# Design review: a minibinder against a pectinesterase inhibitor domain

## The starting design and its site

The starting design is a helical minibinder of 93 residues, set against a largely helical face of a pectinesterase inhibitor domain-containing protein from the NPAAA clade. All structures and binding effects described here are computed predictions, not laboratory measurements.

Target sequence: MKVHVIAEFLQPNDLKLIEETCKRTPEPNLCLQLLKGDPRAPSADIAGLALILVEVIKAKAKEVEKTIKQLLKQGGNKKALSKCAVDYKGILILDIPQATRAVRGDPKFADDAVSDCAVEADICENRFNGKSPLTHVNNGMRDVANVARAIIRILL

Starting binder: MIIKIEDALDHILERLGRYNGEITPEEISAEVEAAKAAAREKFGGETVDLSQISQEELAEQLKAMVRELGIELNPIMEFAVERGLETHLARVQ

Computed backbone of the complex, before any changes:
Amino acid sequence: MKVHVIAEFLQPNDLKLIEETCKRTPEPNLCLQLLKGDPRAPSADIAGLALILVEVIKAKAKEVEKTIKQLLKQGGNKKALSKCAVDYKGILILDIPQATRAVRGDPKFADDAVSDCAVEADICENRFNGKSPLTHVNNGMRDVANVARAIIRILL
Amino acid sequence: MIIKIEDALDHILERLGRYNGEITPEEISAEVEAAKAAAREKFGGETVDLSQISQEELAEQLKAMVRELGIELNPIMEFAVERGLETHLARVQ
């Protein structure tokens, strides 16, 4: 079965759930961009939409690890960059599994986990005393984490 | 700055609860709530002055307190305690 019929199977109320959910986030346009770009979103419930964004957080954290490795090879601030790598490892090893396991059964626990993703990005950003080479990626992490958090909080 | 040990332990115990990969979300929540209750019973009311202790020293004390609750700490769990303290301090500062 090929992709040419996928959009024809979307139901108006499935797209409406995405739009109504994203209005409740601090970044509605980012929320729409991320969820409408995922083929699972039209058939997802609110918890499913949150889990899609948890996977986006995971992918972003992996890209930040790559960026940190590149900056270290280029002679960047070794102390601050190495500590940021630890911050993002906390996202990948601790926060993402916590959020993923808890969204459907204990959304308060998932809320805490995605909130910590934003906090970890802020901790990394602050390590550079206003001269961060990672500001763009840390802001991206915070923004997606805050969107995911707003969706998870609907389930509370 | 003075912080309450029970608040730091609440946050740390929530971070610890998720990485025992064999348990369900319901079991995680129950274990975390039981550990928090035990921490409040044993350490409730205790405070620490952040000007009098390094973060590394405080992390070691918190690991010892978690062990007093009967929780064994492997290296990943020790990492979770350290991250839990760091994120807790970032939230209160």

On binder helix 4, F79 lies across target V86, K89, G90 and L94, while R83 and R91 reach acidic side chains. From helix 1, R15 pairs with target D95, D116 and E120. Binder E14 and, on helix 2, I28 rest against target F109. Each step mutates the best design so far and is compared with it.

## Helix 4 and the acidic patch

Step 1 makes F79N, and predicted affinity falls sharply. The phenylalanine covers target G90 and its neighbours, whereas the variant cannot be placed reliably. A small polar amide is probably a poor substitute for a ring on this largely nonpolar surface.

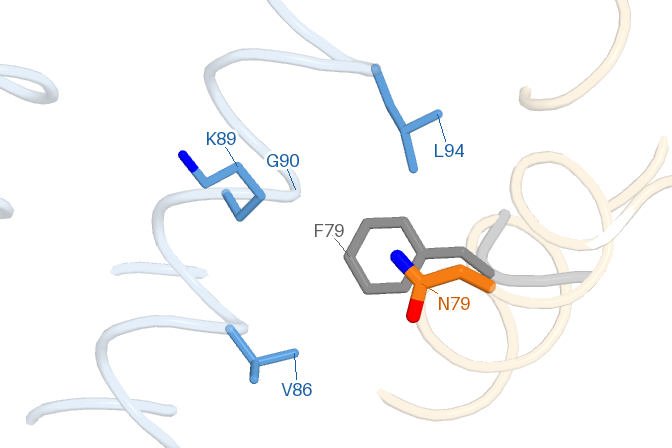
F79N overlaid on the earlier pose near target V86, K89, G90 and L94, with the old side chain gray, the new one orange and target residues blue. The close-ups each come from a single predicted structure, whose polar contacts are dashed; some don't hold up in repeat predictions, and the text doesn't count them.

Step 2, H11L+R83Y, brings a large fall in predicted affinity. Y83 touches target L94 and hydrogen-bonds to target E120, but the arginine's salt bridges to target D87 and E120 are gone. Position 11 has little contact before or after, so the lost charge is the likelier cause, though it is not isolated.

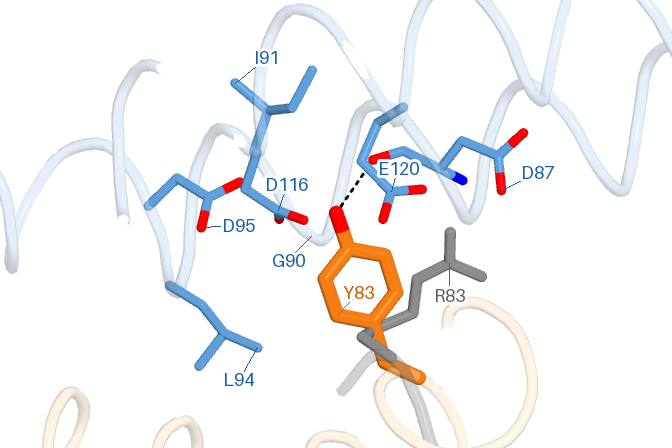
R83Y among target D87, G90, L94 and E120.

With R83N+T87L+R91H in step 3, predicted affinity falls steeply. The replaced arginines form salt bridges to target D87, E120 and D116, and no dependable pose remains. Losing positive charge over an acidic surface is a plausible reason, although T87L may contribute.

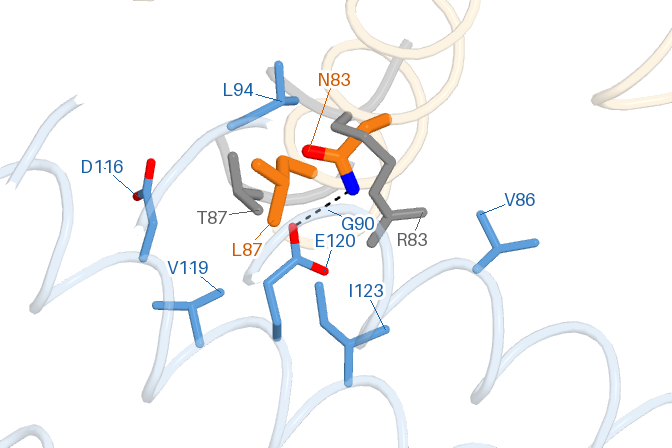
R83N and T87L near target L94, D116, V119 and E120.

Step 4 makes R15K, and predicted affinity rises. Lysine keeps the salt bridges to target D95 and D116 and gives up the one to target E120. Binder T87 gains contact with target D116, while I28 leaves target F109. The more compact charged group may fit better, but the contacts do not clearly explain the gain. R15K is carried forward.

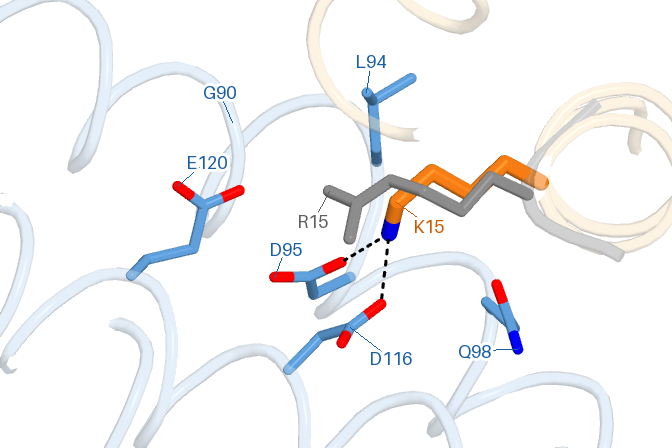
R15K beside target D95, D116 and E120.

In step 5, R83H, predicted affinity falls a long way. Arginine lies along target V86 and L94 while bridging target D87 and E120; with histidine, the binder's placement becomes uncertain. This single mutation suggests that a shorter, mostly neutral ring lacks the reach and charge needed here.

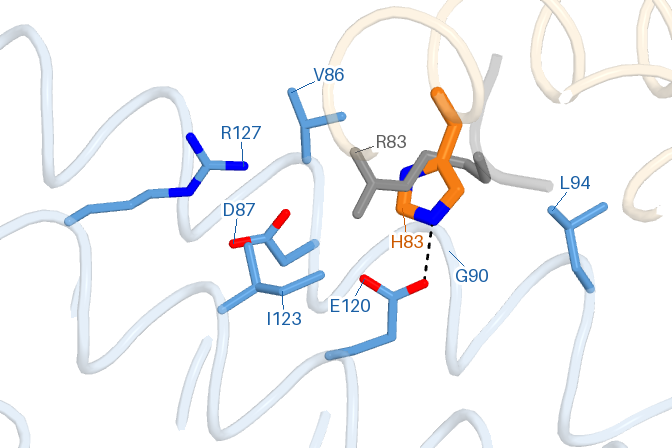
R83H with target V86, D87, L94, E120 and R127.

## Helices 1 and 4 around target L94, F109 and D116

Step 6, E14V+K15R, leaves predicted affinity about level. V14 keeps contact with target F109 and adds target D112, and R15 bridges the same acids as lysine. Valine may offset the return to arginine, but neither mutation is kept.

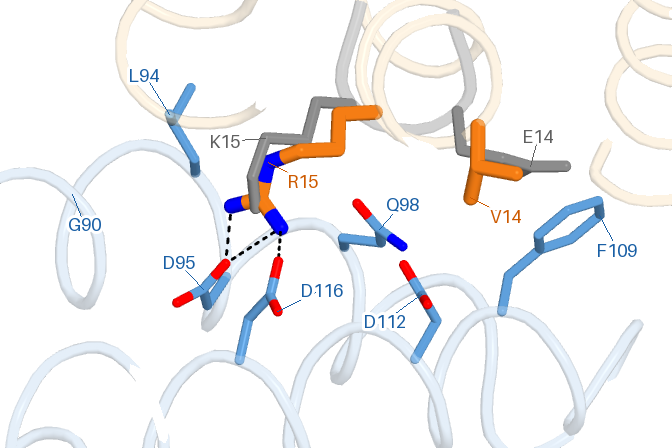
E14V and K15R near target D95, F109, D112 and D116.

Step 7 combines H11F+R18A, and predicted affinity falls. F11 cannot make the histidine's hydrogen bond to target D116. A18 retains contact with target Q98, R101 and F109 but loses a salt bridge to target D106. Either polar loss could matter.

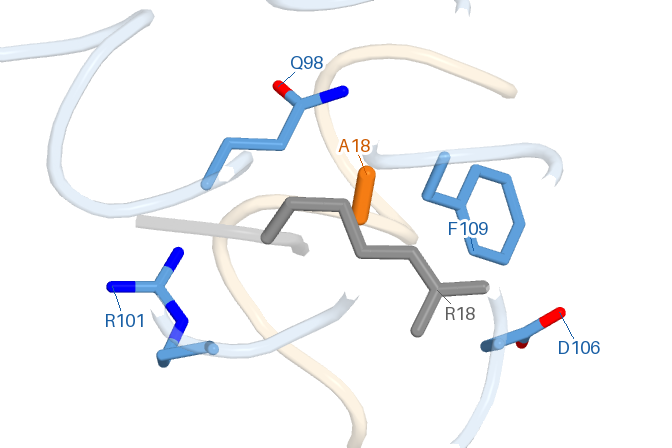
R18A with target Q98, R101, D106 and F109.

A80I, in step 8, lowers predicted affinity. Both side chains touch target L94, but the surroundings shift: binder K15 loses its salt bridge with target D95, R83 takes one up, and F79 leaves target K89. The branched side chain may crowd a closely fitted spot.

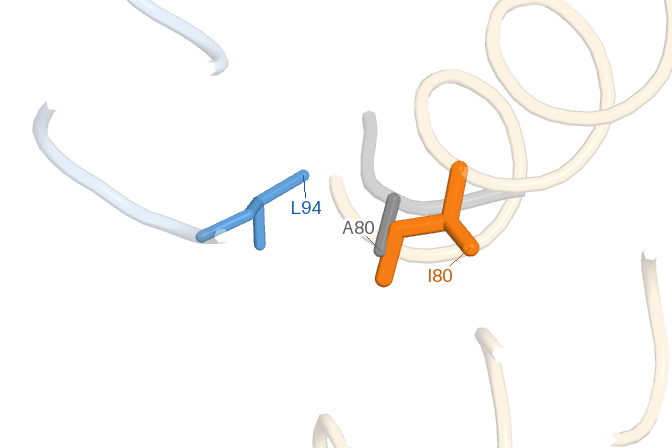
A80I against target L94.

For K15R+Y19R+T87R in step 9, predicted affinity falls. R19 gains a salt bridge to target D95 and R87 one to target D116, yet binder positions 15 and 91 lose theirs to those same respective acids. The added arginines seem to compete for partners already engaged.

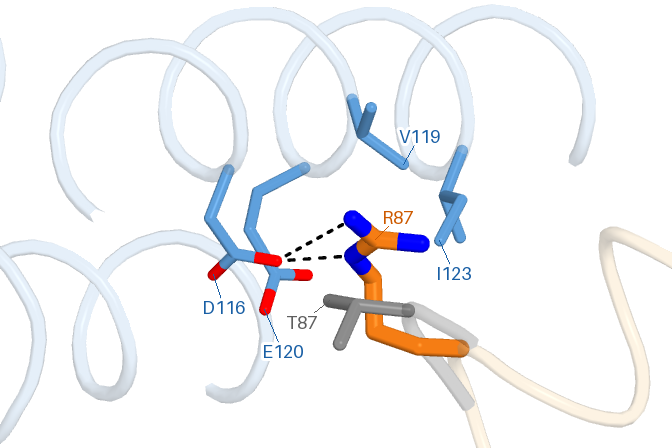
T87R near target D116, V119, E120 and I123.

Step 10 makes R18L+T87K+R91S, and predicted affinity drops. L18 loses the bonds to target R101 and D106, K87 only grazes the surface where threonine sits, and S91 loses the arginine's hold on target D112 and D116. A loosened end of helix 4 is one possible cause among these.

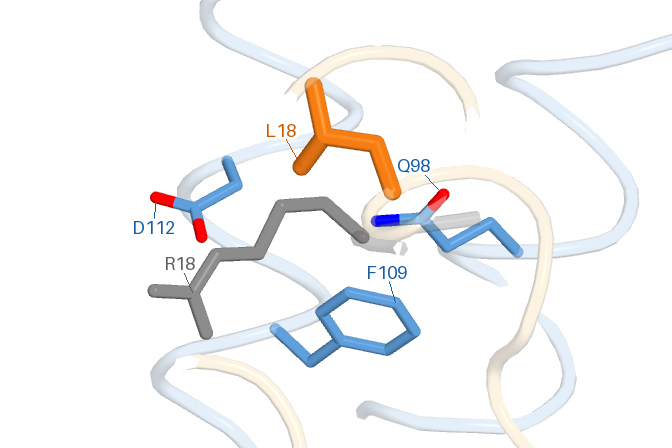
R18L near target Q98, F109 and D112, with the old binder overlaid on the new pose.

## Helix 4 and the loop after helix 1

With G21D+A80E+T87D in step 11, predicted affinity falls sharply. The variant has no trustworthy pose. In the earlier arrangement, E80 would put a charge against nonpolar target L94, and D87 would face target D116 and E120, so both burial of charge and repulsion are plausible.

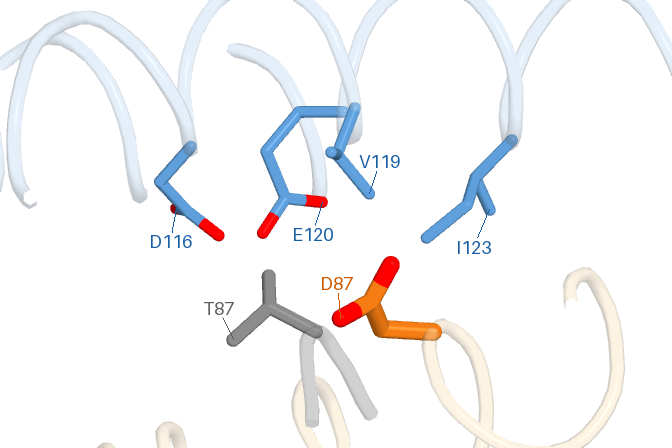
T87D beside target D116, V119, E120 and I123.

Step 12, K15R+N20G+E86R, sends predicted affinity far down. Binder E86 touches target I123 and pairs with target R127, so reversing its charge could turn attraction into repulsion. With the variant's placement unresolved and other mutations present, that remains an inference.

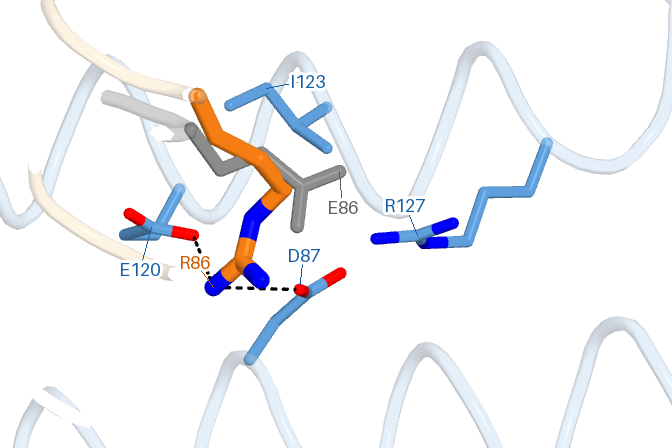
E86R near target D87, E120, I123 and R127.

Step 13 makes A80L+R83I+R91L, and predicted affinity falls heavily. The mutations remove the side chains that bridge from helix 4 to target D87, E120 and D116, and add bulk beside target L94. No reliable pose emerges, suggesting that hydrophobic surface cannot replace these charge pairs.

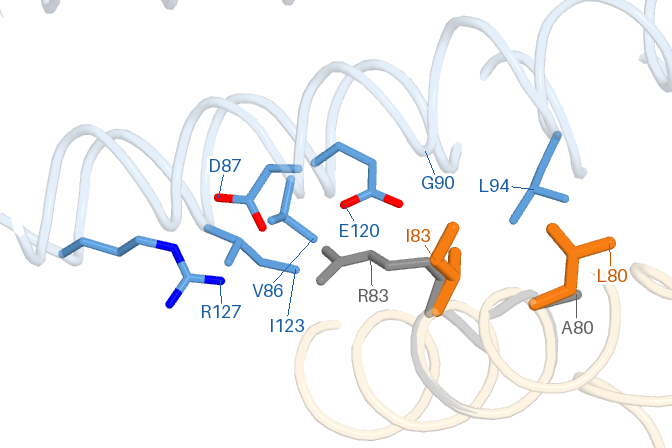
A80L and R83I overlaid on the earlier pose near target D87, L94 and E120.

## The edge at target Q98, R101 and F109

With E14T+G21E+I28V in step 14, predicted affinity rises. T14 keeps contact with target F109 while removing a negative charge near target D112; E21 and V28 only brush target R101. Elsewhere, binder I23 gains a backbone hydrogen bond to target R101, V32 meets target F109, and E33 pairs with target K108. The whole edge may sit better, and all three mutations are carried forward.

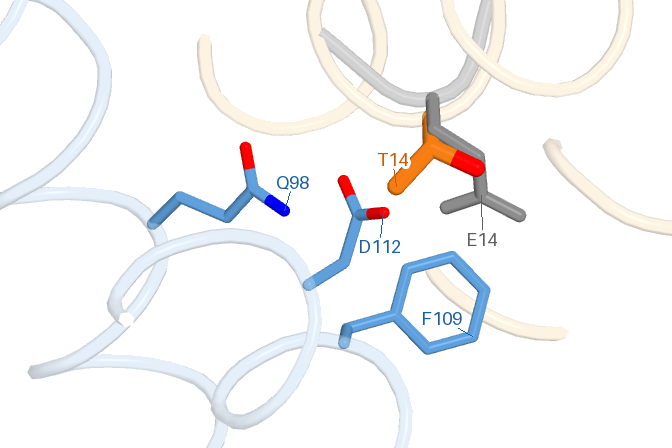
E14T with target Q98, F109 and D112.

After T14E+Y19E in step 15, predicted affinity is essentially unchanged. E14 still touches target F109 but lies near the like charge of target D112, and E19 gives up the tyrosine's contacts with target I93 and L94. The contacts do not explain this tolerance, which cautions against crediting step 14 to threonine alone. Neither mutation is kept.

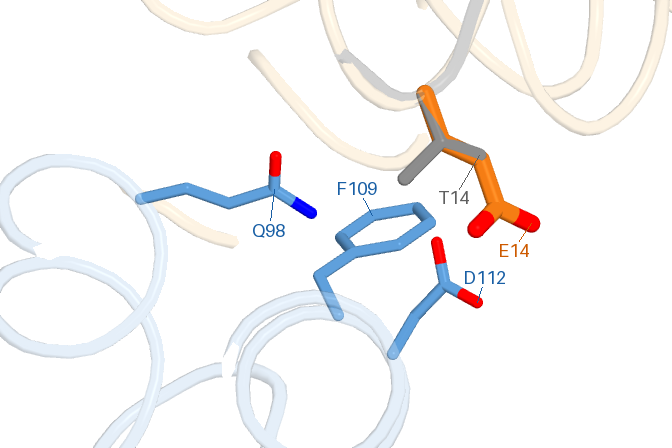
T14E with target Q98, F109 and D112.

Step 16 makes R18G+Y19N, and predicted affinity rises. G18 trades the arginine's packing against target L94 and Q98 for a backbone hydrogen bond to target R101. N19 still touches target L94 and hydrogen-bonds to its backbone and to target Q98, replacing the tyrosine's bond to target I93. Smaller residues may let helix 1 settle closer, even though binder E33 loses its salt bridge. Both mutations are carried forward.

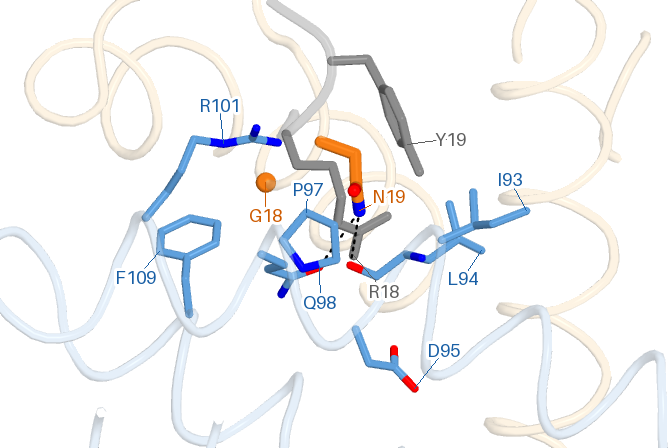
R18G and Y19N near target I93, L94, Q98 and R101.

## The surface around target G90

Step 17 makes F79N in this background, and predicted affinity falls sharply. Where the ring spans target V86, K89, G90 and L94, asparagine scarcely reaches the leucine. New polar contacts from binder H11 and K15 to target D112 apparently cannot compensate, in agreement with step 1.

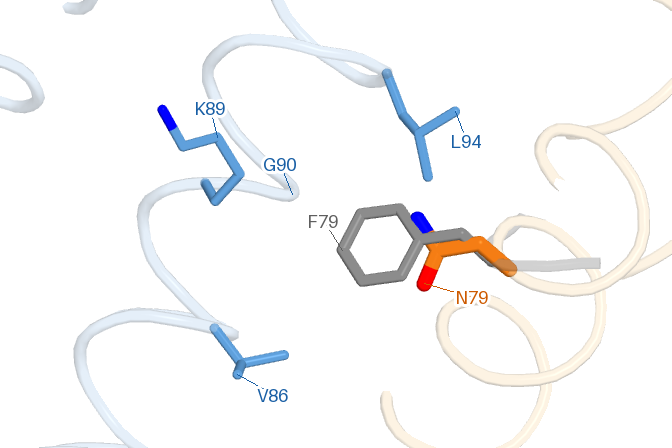
F79N with target V86, K89, G90 and L94.

## The whole interface

The best design overall comes from step 16 and carries E14T+R15K+R18G+Y19N+G21E+I28V. Its predicted affinity is far above that of the start, and its interface is modelled with confidence.

Final binder: MIIKIEDALDHILTKLGGNNEEITPEEVSAEVEAAKAAAREKFGGETVDLSQISQEELAEQLKAMVRELGIELNPIMEFAVERGLETHLARVQ

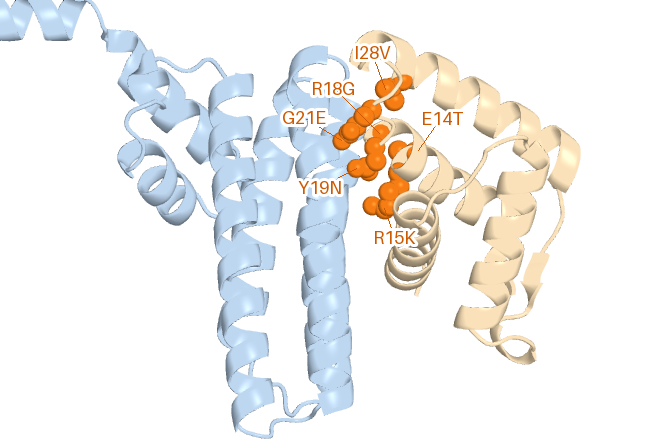
The final complex, with the target pale blue, the binder pale orange and side chains that differ from the start as orange spheres.

The predictions favor a large nonpolar ring at binder position 79, over target G90, and arginine at 83, reaching target D87 and E120. Single mutations support both, along with lysine over arginine at 15 and alanine over isoleucine at 80.

Combined mutations give less direct support to R91 and a small, neutral T87 near target D116, and to an acidic E86 facing target R127. At the end of helix 1, the small pair G18 and N19 is favored, hydrogen-bonding to target L94, Q98 and R101. Position 14 appears more tolerant.

The predictions argue against stripping the arginines from helix 4, placing bulk or charge at 80, setting acids against the acidic patch, or adding positive charges where the target's acids already have partners.